The target is a bacterial cupin, a member of a family known for its β-barrel fold. The site combines strand and loop residues near its N-terminus with a helical patch and part of its C-terminal tail. All structures and binding effects here are model predictions, and none is an experimental finding.

Target: MSTVMKKSFDNPDEVRAPDKANVSVCDLGGIAAAKLVLQPGWSWETCVKPMVGGESCQAKHVGTVISGQMAAKHNDGTEQVFGPGDVYVIEPGHNGWVVGNEEVIAFEFNSTAAQTYAKTD

Starting binder: NPERRAELRRILRKYFAGFQKMAERYAAVMKDPEKSRKEKRKFRRYYRRYMRNLYDLMLDELLAVLQ

A model of the two together, with the target as the first chain:
Amino acid sequence: MSTVMKKSFDNPDEVRAPDKANVSVCDLGGIAAAKLVLQPGWSWETCVKPMVGGESCQAKHVGTVISGQMAAKHNDGTEQVFGPGDVYVIEPGHNGWVVGNEEVIAFEFNSTAAQTYAKTD
Amino acid sequence: NPERRAELRRILRKYFAGFQKMAERYAAVMKDPEKSRKEKRKFRRYYRRYMRNLYDLMLDELLAVLQ
Repeated sequence: MSTVMKKSFDNPDEVRAPDKANVSVCDLGGIAAAKLVLQPGWSWETCVKPMVGGESCQAKHVGTVISGQMAAKHNDGTEQVFGPGDVYVIEPGHNGWVVGNEEVIAFEFNSTAAQTYAKTD
Repeated sequence: NPERRAELRRILRKYFAGFQKMAERYAAVMKDPEKSRKEKRKFRRYYRRYMRNLYDLMLDELLAVLQ
């Protein structure tokens, strides 16, 4: 096991392609990293829920937005919009969506979403 | 051209795991006795769309190399 490990999102361990999304996943030996590319019109409710089920996303997200804008609304009513340079934590029990007509690029690390987002098993 | 061949192989390998894992999930869903016929039909429609999306992403990258 290497003590200094590198991977690239240009050569990920897996690409996942739920509707309106391109998710590149790198497994760093028990730590997962994901690059999310989300198209306008993407939402968890319409693009992910049909695959995974449930009333809301139960993943915890830790990440940062590189470009575009996205929003999350928690079941408790709290809502935030995230844009370039914002870092975020989104607790389980939420919906999320792309805001506006710009593609969203974000990176997430060691989050349940990075490991379970559009996961096939 | 060895460099082009290597890049094409990289792209194919990049997408292979995703195709394999979704195909395995599809098989598991279709043989799950806890899934209704309606749920299996809904997942089949999702599966076709997912596989098309994944294929289109791969094809776009392959065509970029060949130009």

The binder has two helices. At the start, the first lies against target Asn11, Pro12, Glu14 and Val15 and reaches Met51 and Thr120. The second covers target Arg16 to Pro18, Asn22, Pro50 and Met51. Each candidate is compared with the parent sequence, the best design up to that point. Swaps always name binder positions.

## Candidate 1

Does K14F + K21R + R49K + L57F reduce predicted binding? No, it increases it, and this becomes the parent sequence.

On the first helix, Phe14 spans target Pro12 through Val15, where lysine met only those two residues, and Arg21 keeps the salt bridge to target Glu14. On the second, Lys49 forms a salt bridge with the previously grazed target Asp19, while Phe57 adds target Val15 and Ala17 to its Asn22 contact. Broader packing and the new charge pair plausibly outweigh two hydrogen bonds lost elsewhere.

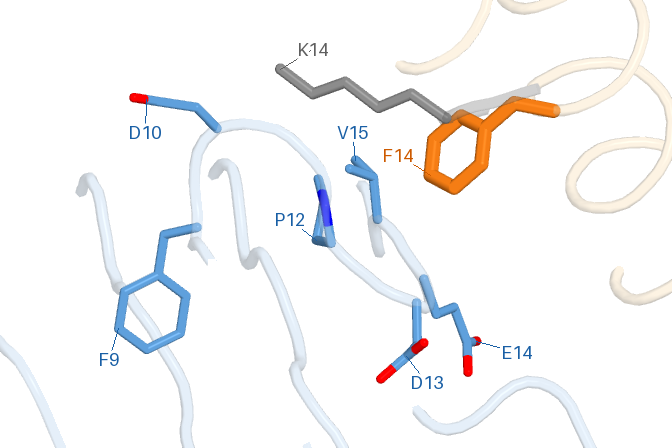
K14F near target Pro12 to Val15, with the old side chain gray, the new one orange and target residues blue. Throughout, dashed lines are the polar contacts of just the one model drawn; a bond that most other predictions lack is treated as absent in the text.

## Candidate 2

Is F57I + L63R predicted to be better, worse or a tie? Better, and both swaps carry forward.

Ile57 gives up target Ala17 but keeps Val15 and Asn22, while binder Tyr15, Tyr46 and Asn53 gain packing. The smaller side chain may let the helices settle closer. Position 63 has no stable target contact either way, though its contribution cannot be excluded.

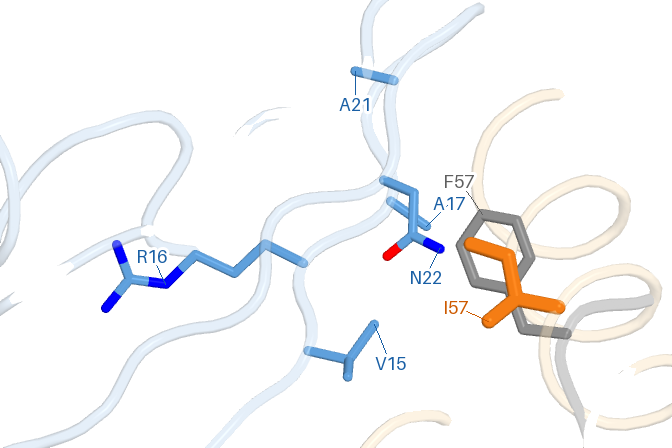
F57I beside target Val15, Ala17 and Asn22.

## Candidate 3

How does predicted affinity change with M22F + Y50F? It falls sharply.

Without its hydroxyl, binder residue 50 loses the hydrogen bond to the target's Ala17 backbone, along with its Thr120 contact. Phe22 leaves target Thr120 for Glu14. The missing bond is a likely cost, but the swaps are not tested apart.

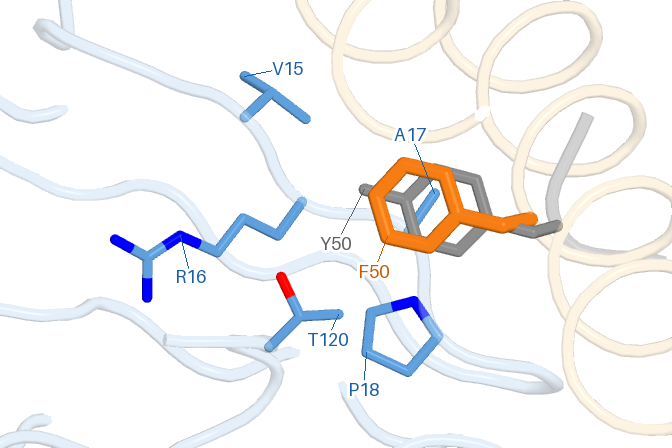
Y50F beside target Arg16, Ala17, Pro18 and Thr120.

## Candidate 4

Would the binder be expected to bind better or worse after Y15L + R25H? Much worse.

Leu15 still touches target Val15. His25 rests on target Thr120 instead of bonding to the Met51 backbone as the longer arginine did. Binder Phe14 also loses target Asp13 and Glu14, suggesting that the first helix sits less snugly.

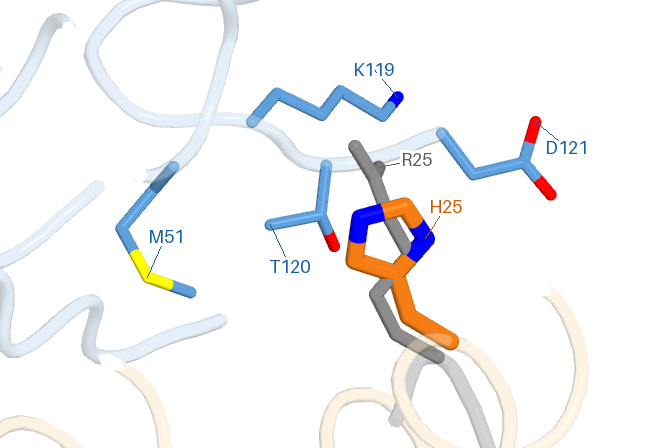
R25H near target Met51 and Thr120.

## Candidate 5

Would dropping R21V + R25Q from the panel mean missing a better binder? No, predicted binding declines steeply.

The model finds no reliable placement, so the new contacts are unknown. The parent's arginines supply a salt bridge to target Glu14 and a hydrogen bond to the Met51 backbone. Disturbing both may be costly in this parent.

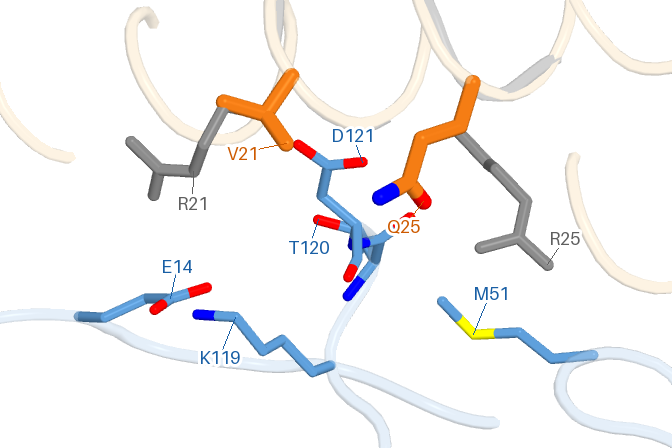
R25Q and R21V laid onto the parent's pose, near target Glu14, Met51 and Thr120.

## Candidate 6

Does F14M + R25W + F43L + I57L weaken predicted binding? Yes, it does.

Met14 loses target Asp13 and Glu14, and Leu57 loses target Val15. Trp25 trades a backbone hydrogen bond for packing at target Met51, which Leu43 touches just as phenylalanine did. Thinner coverage of the target strand may explain the decline.

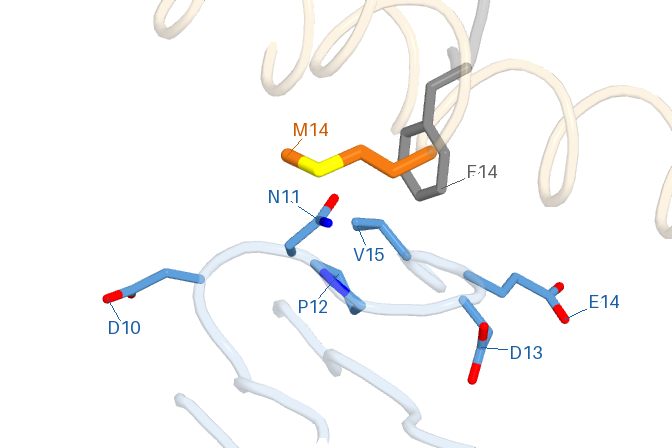
F14M alongside target Pro12 to Val15.

## Candidate 7

Does R10I + K49R rate as better, worse or a tie in the predictions? Worse.

Isoleucine cannot make binder Arg10's hydrogen bond to target Asn11 and holds no lasting contact. Arg49 retains the salt bridge to target Asp19 but lacks lysine's packing there. Either loss could matter.

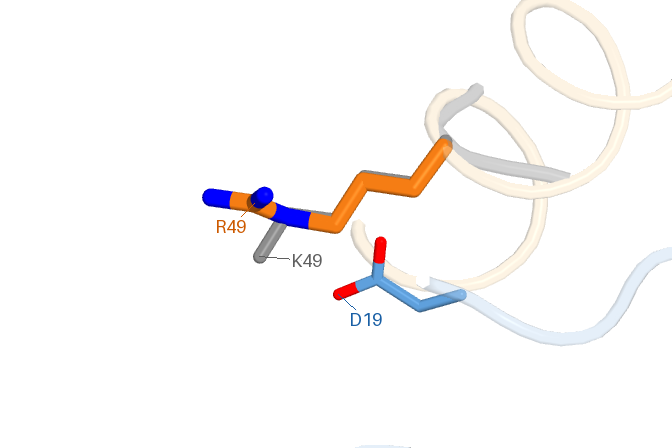
K49R facing target Asp19.

## Candidate 8

What happens to predicted affinity with N53W + L54I? It plunges, and the binding position becomes uncertain.

The parent's Asn53 hydrogen-bonds to the backbone of target Ala17, Pro18 and Ala21, while its Leu54 lies against Ala17. Bulky tryptophan probably cannot reproduce the small amide's network, and isoleucine's branching may alter the neighbouring fit.

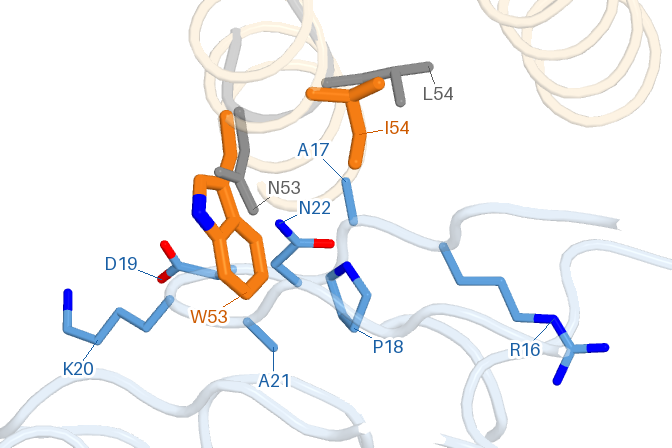
N53W and L54I laid onto the parent's pose, beside target Ala17 to Ala21.

## Candidate 9

Should modelled binding be better or worse after Y50W + I57N? Far worse, with no dependable docking arrangement.

Tryptophan is larger than binder Tyr50 and lacks the hydroxyl suited to the target's Ala17 backbone. Asparagine puts a polar group where Ile57 met nonpolar target Val15. Both are plausible mismatches.

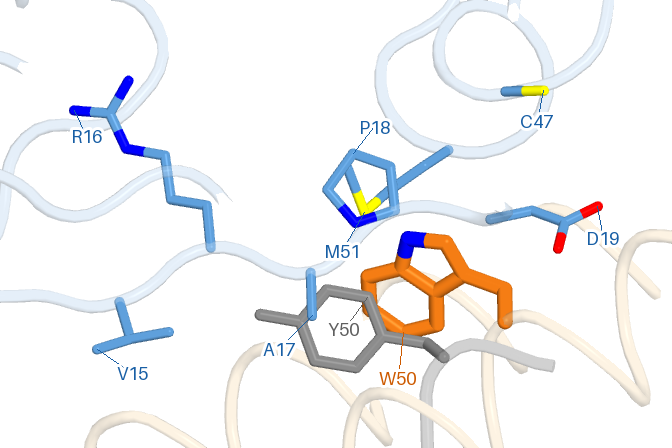
Y50W near target Arg16, Ala17, Pro18 and Met51.

## Candidate 10

If K31A + Y46A were left out, would a better binder be missed? Yes, it is predicted to bind better and becomes the parent sequence.

Position 31 has no persistent target contact before or after. Ala46 releases target Pro18 but still meets Pro50 and Met51, and binder Met22 gains target Met51. Removing the ring may allow a closer fit to this helical patch. Meanwhile, binder Arg21 loosens from target Glu14.

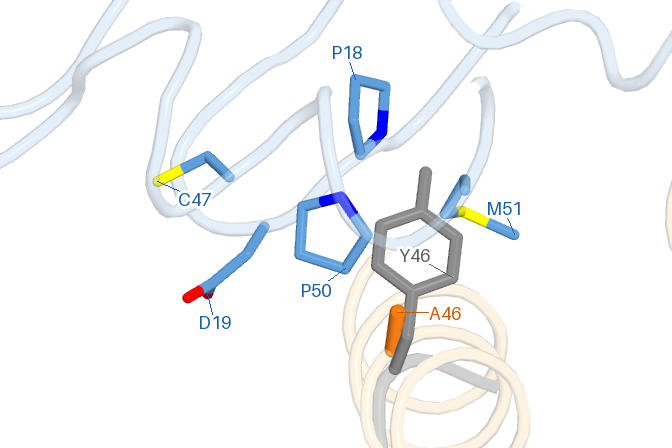
Y46A near target Pro18, Pro50 and Met51.

## Candidate 11

Is binding expected to decrease with R10N + R25Y + Y50W + I57S? Yes, greatly, and no convincing complex emerges.

Binder Arg25 now only brushes target Thr120. The other swaps replace firmer contacts: Arg10 with target Asn11, Tyr50 with the Ala17 loop, and Ile57 with Asn22. Their separate costs are unknown.

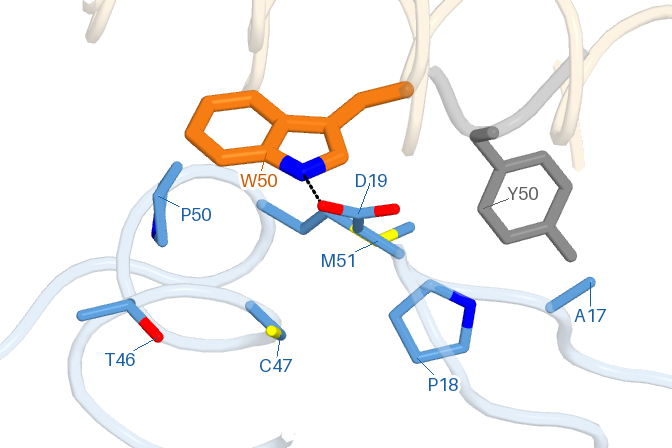
Y50W near target Ala17, Pro18, Pro50 and Met51.

## Candidate 12

Which label fits the prediction for R21D + R25T: better, worse or tie? Tie, so the parent sequence stays.

The two arginines only skim target Glu14 and Thr120. Asp21 makes no regular contact, and Thr25 just grazes target Asp121. Unlike in candidate 5, these positions have little to lose, which may explain why even a charge reversal is tolerated.

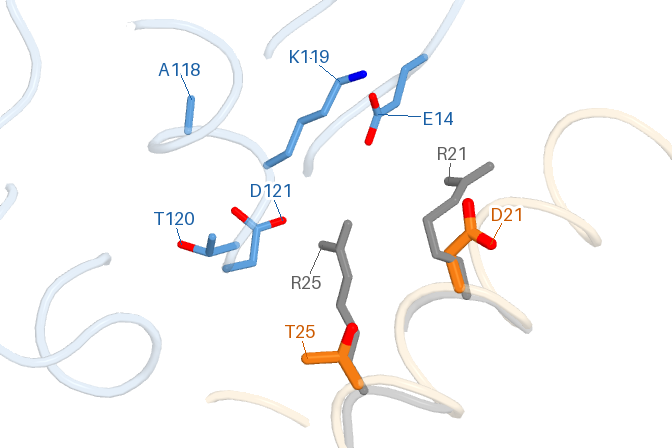
R25T and R21D near target Glu14, Thr120 and Asp121.

## Candidate 13

How does computed affinity respond to F14T + I57Q? It drops a long way.

Thr14 touches only target Glu14, where phenylalanine covered Pro12 through Val15. Gln57 adds hydrogen bonds to target Asn22 and the Ala21 backbone. Polar groups give up bonds to water on binding, so these may not repay the lost nonpolar packing.

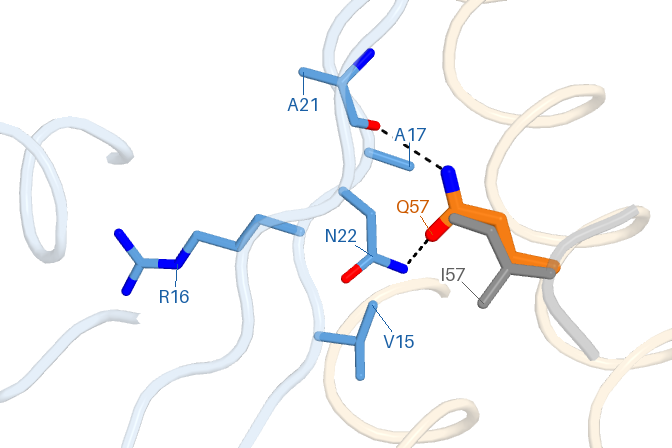
I57Q beside target Ala21 and Asn22.

## Candidate 14

Is the binder predicted to do better or worse with K49Q + L54V? Considerably worse.

Neutral Gln49 touches target Asp19 without a salt bridge, and the shorter Val54 scarcely reaches target Ala17. Binder Tyr50 and Asn53 each lose a bond to the target backbone, suggesting a looser hold on the whole loop.

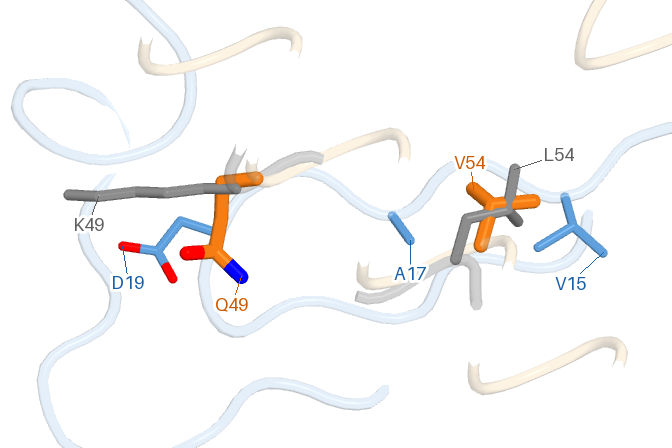
K49Q and L54V near target Val15, Ala17 and Asp19.

## Candidate 15

Would skipping Y50W + I57D overlook a better binder? No, predicted binding is far weaker and the placement unresolved.

Tryptophan again replaces the tyrosine bonded to the target's Ala17 backbone. Aspartate brings a charge, costly to bury, where Ile57 lay against target Asn22. Either could disrupt the fit.

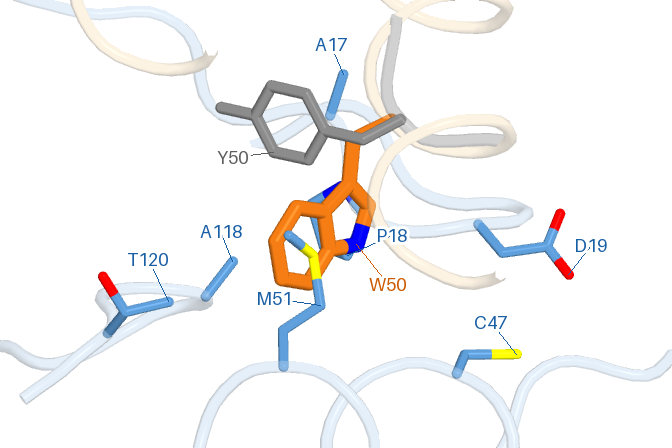
Y50W laid onto the parent's pose, near target Ala17, Pro18 and Met51.

## Candidate 16

Does M22L + I57L lower modelled binding? Yes, by a wide margin.

Leu22 moves from target Met51 to Thr120, while Leu57 keeps target Asn22. Elsewhere, binder Tyr15 loses target Val15, Leu54 loses Ala17, and Asn53 loses its Ala21 bond. Side-chain shape seems to matter even when the chemistry stays nonpolar.

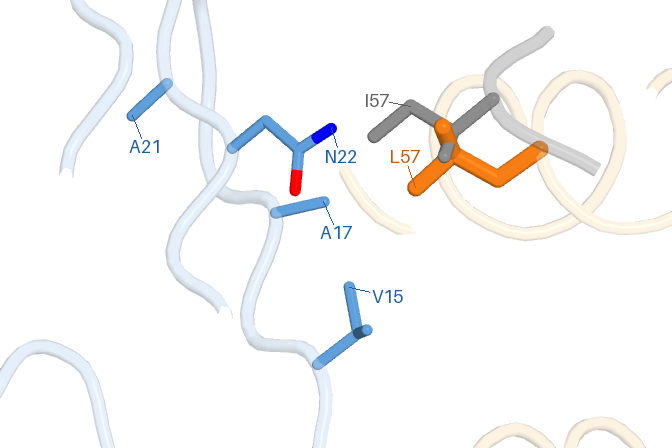
I57L near target Val15, Ala21 and Asn22.

## Candidate 17

Better, worse or tie: what is predicted for R10K + Y15H? Worse.

Lys10 keeps the charge but loses arginine's hydrogen bond to target Asn11. The smaller, more polar His15 no longer rests on target Val15. Both changes probably loosen the first helix.

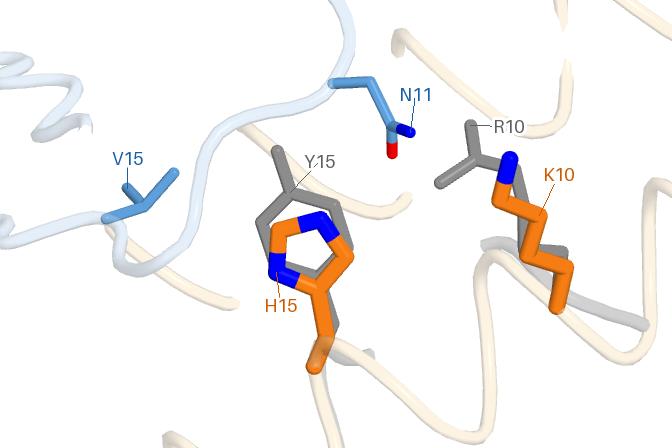
R10K and Y15H near target Asn11 and Val15.

## Candidate 18

Where does predicted affinity go with A46E + Y50D? Far down, with no trustworthy bound structure.

In the parent, these positions face target Pro18, Pro50 and Met51. Two carboxylates likely suit that nonpolar surface poorly and may be repelled by nearby target Asp19.

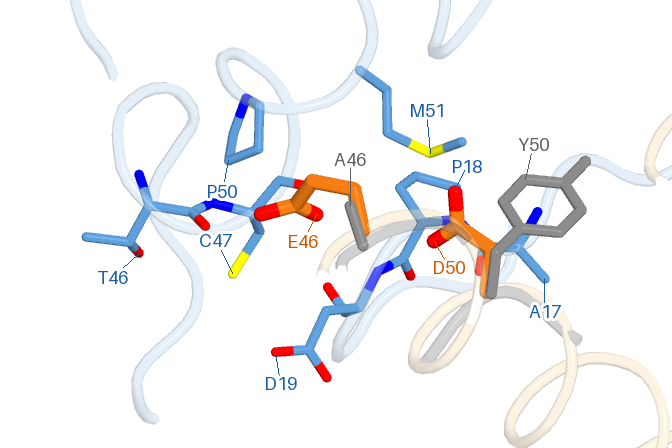
Y50D and A46E laid onto the parent's pose, near target Pro18, Asp19, Pro50 and Met51.

## Candidate 19

Would Y15K + N53M improve or worsen expected binding? It worsens it severely, leaving the pose undetermined.

Lysine replaces the ring that lay on target Val15 with a flexible, charged chain. Methionine cannot supply binder Asn53's hydrogen bonds to the target loop, a likely cost shared with candidate 8.

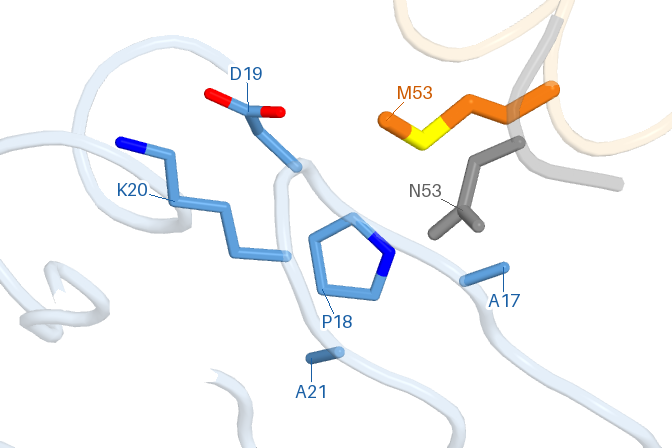
N53M beside target Ala17 to Ala21.

## What this target wants

The best design is candidate 10, which carries K14F + K21R + K31A + Y46A + R49K + L57I + L63R relative to the start. It is predicted to bind far better, with a confidently modelled interface.

Final binder: NPERRAELRRILRFYFAGFQRMAERYAAVMADPEKSRKEKRKFRRAYRKYMRNLYDIMLDELRAVLQ

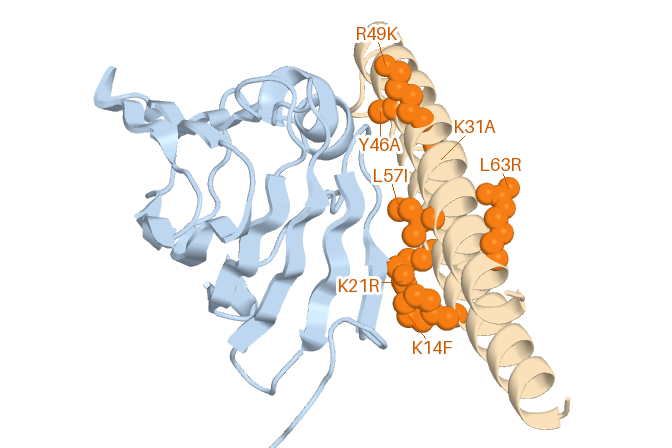
The final complex, with the target pale blue, the binder pale orange and side chains that differ from the start as orange spheres.

Every candidate combines swaps, so preferences at single positions are inferences. On the binder's second helix, the predictions favor Tyr50 and Asn53 for bonding to the target's backbone around Ala17. Beside them, they favor positively charged Lys49 at target Asp19, nonpolar Leu54 at Ala17 and branched Ile57 at Asn22.

On the first helix, they favor aromatic Phe14 and Tyr15 over the target's Pro12 to Val15 stretch, with Arg10 bonding to Asn11. Target Met51 is met by nonpolar binder Met22, Phe43 and a small Ala46. Binder positions 21 and 25 appear tolerant in the final design.

The predictions argue against replacing binder Tyr50 or Asn53, shrinking Phe14 or Leu54, neutralizing Lys49, making position 57 polar, or placing acids against the target's proline and methionine patch.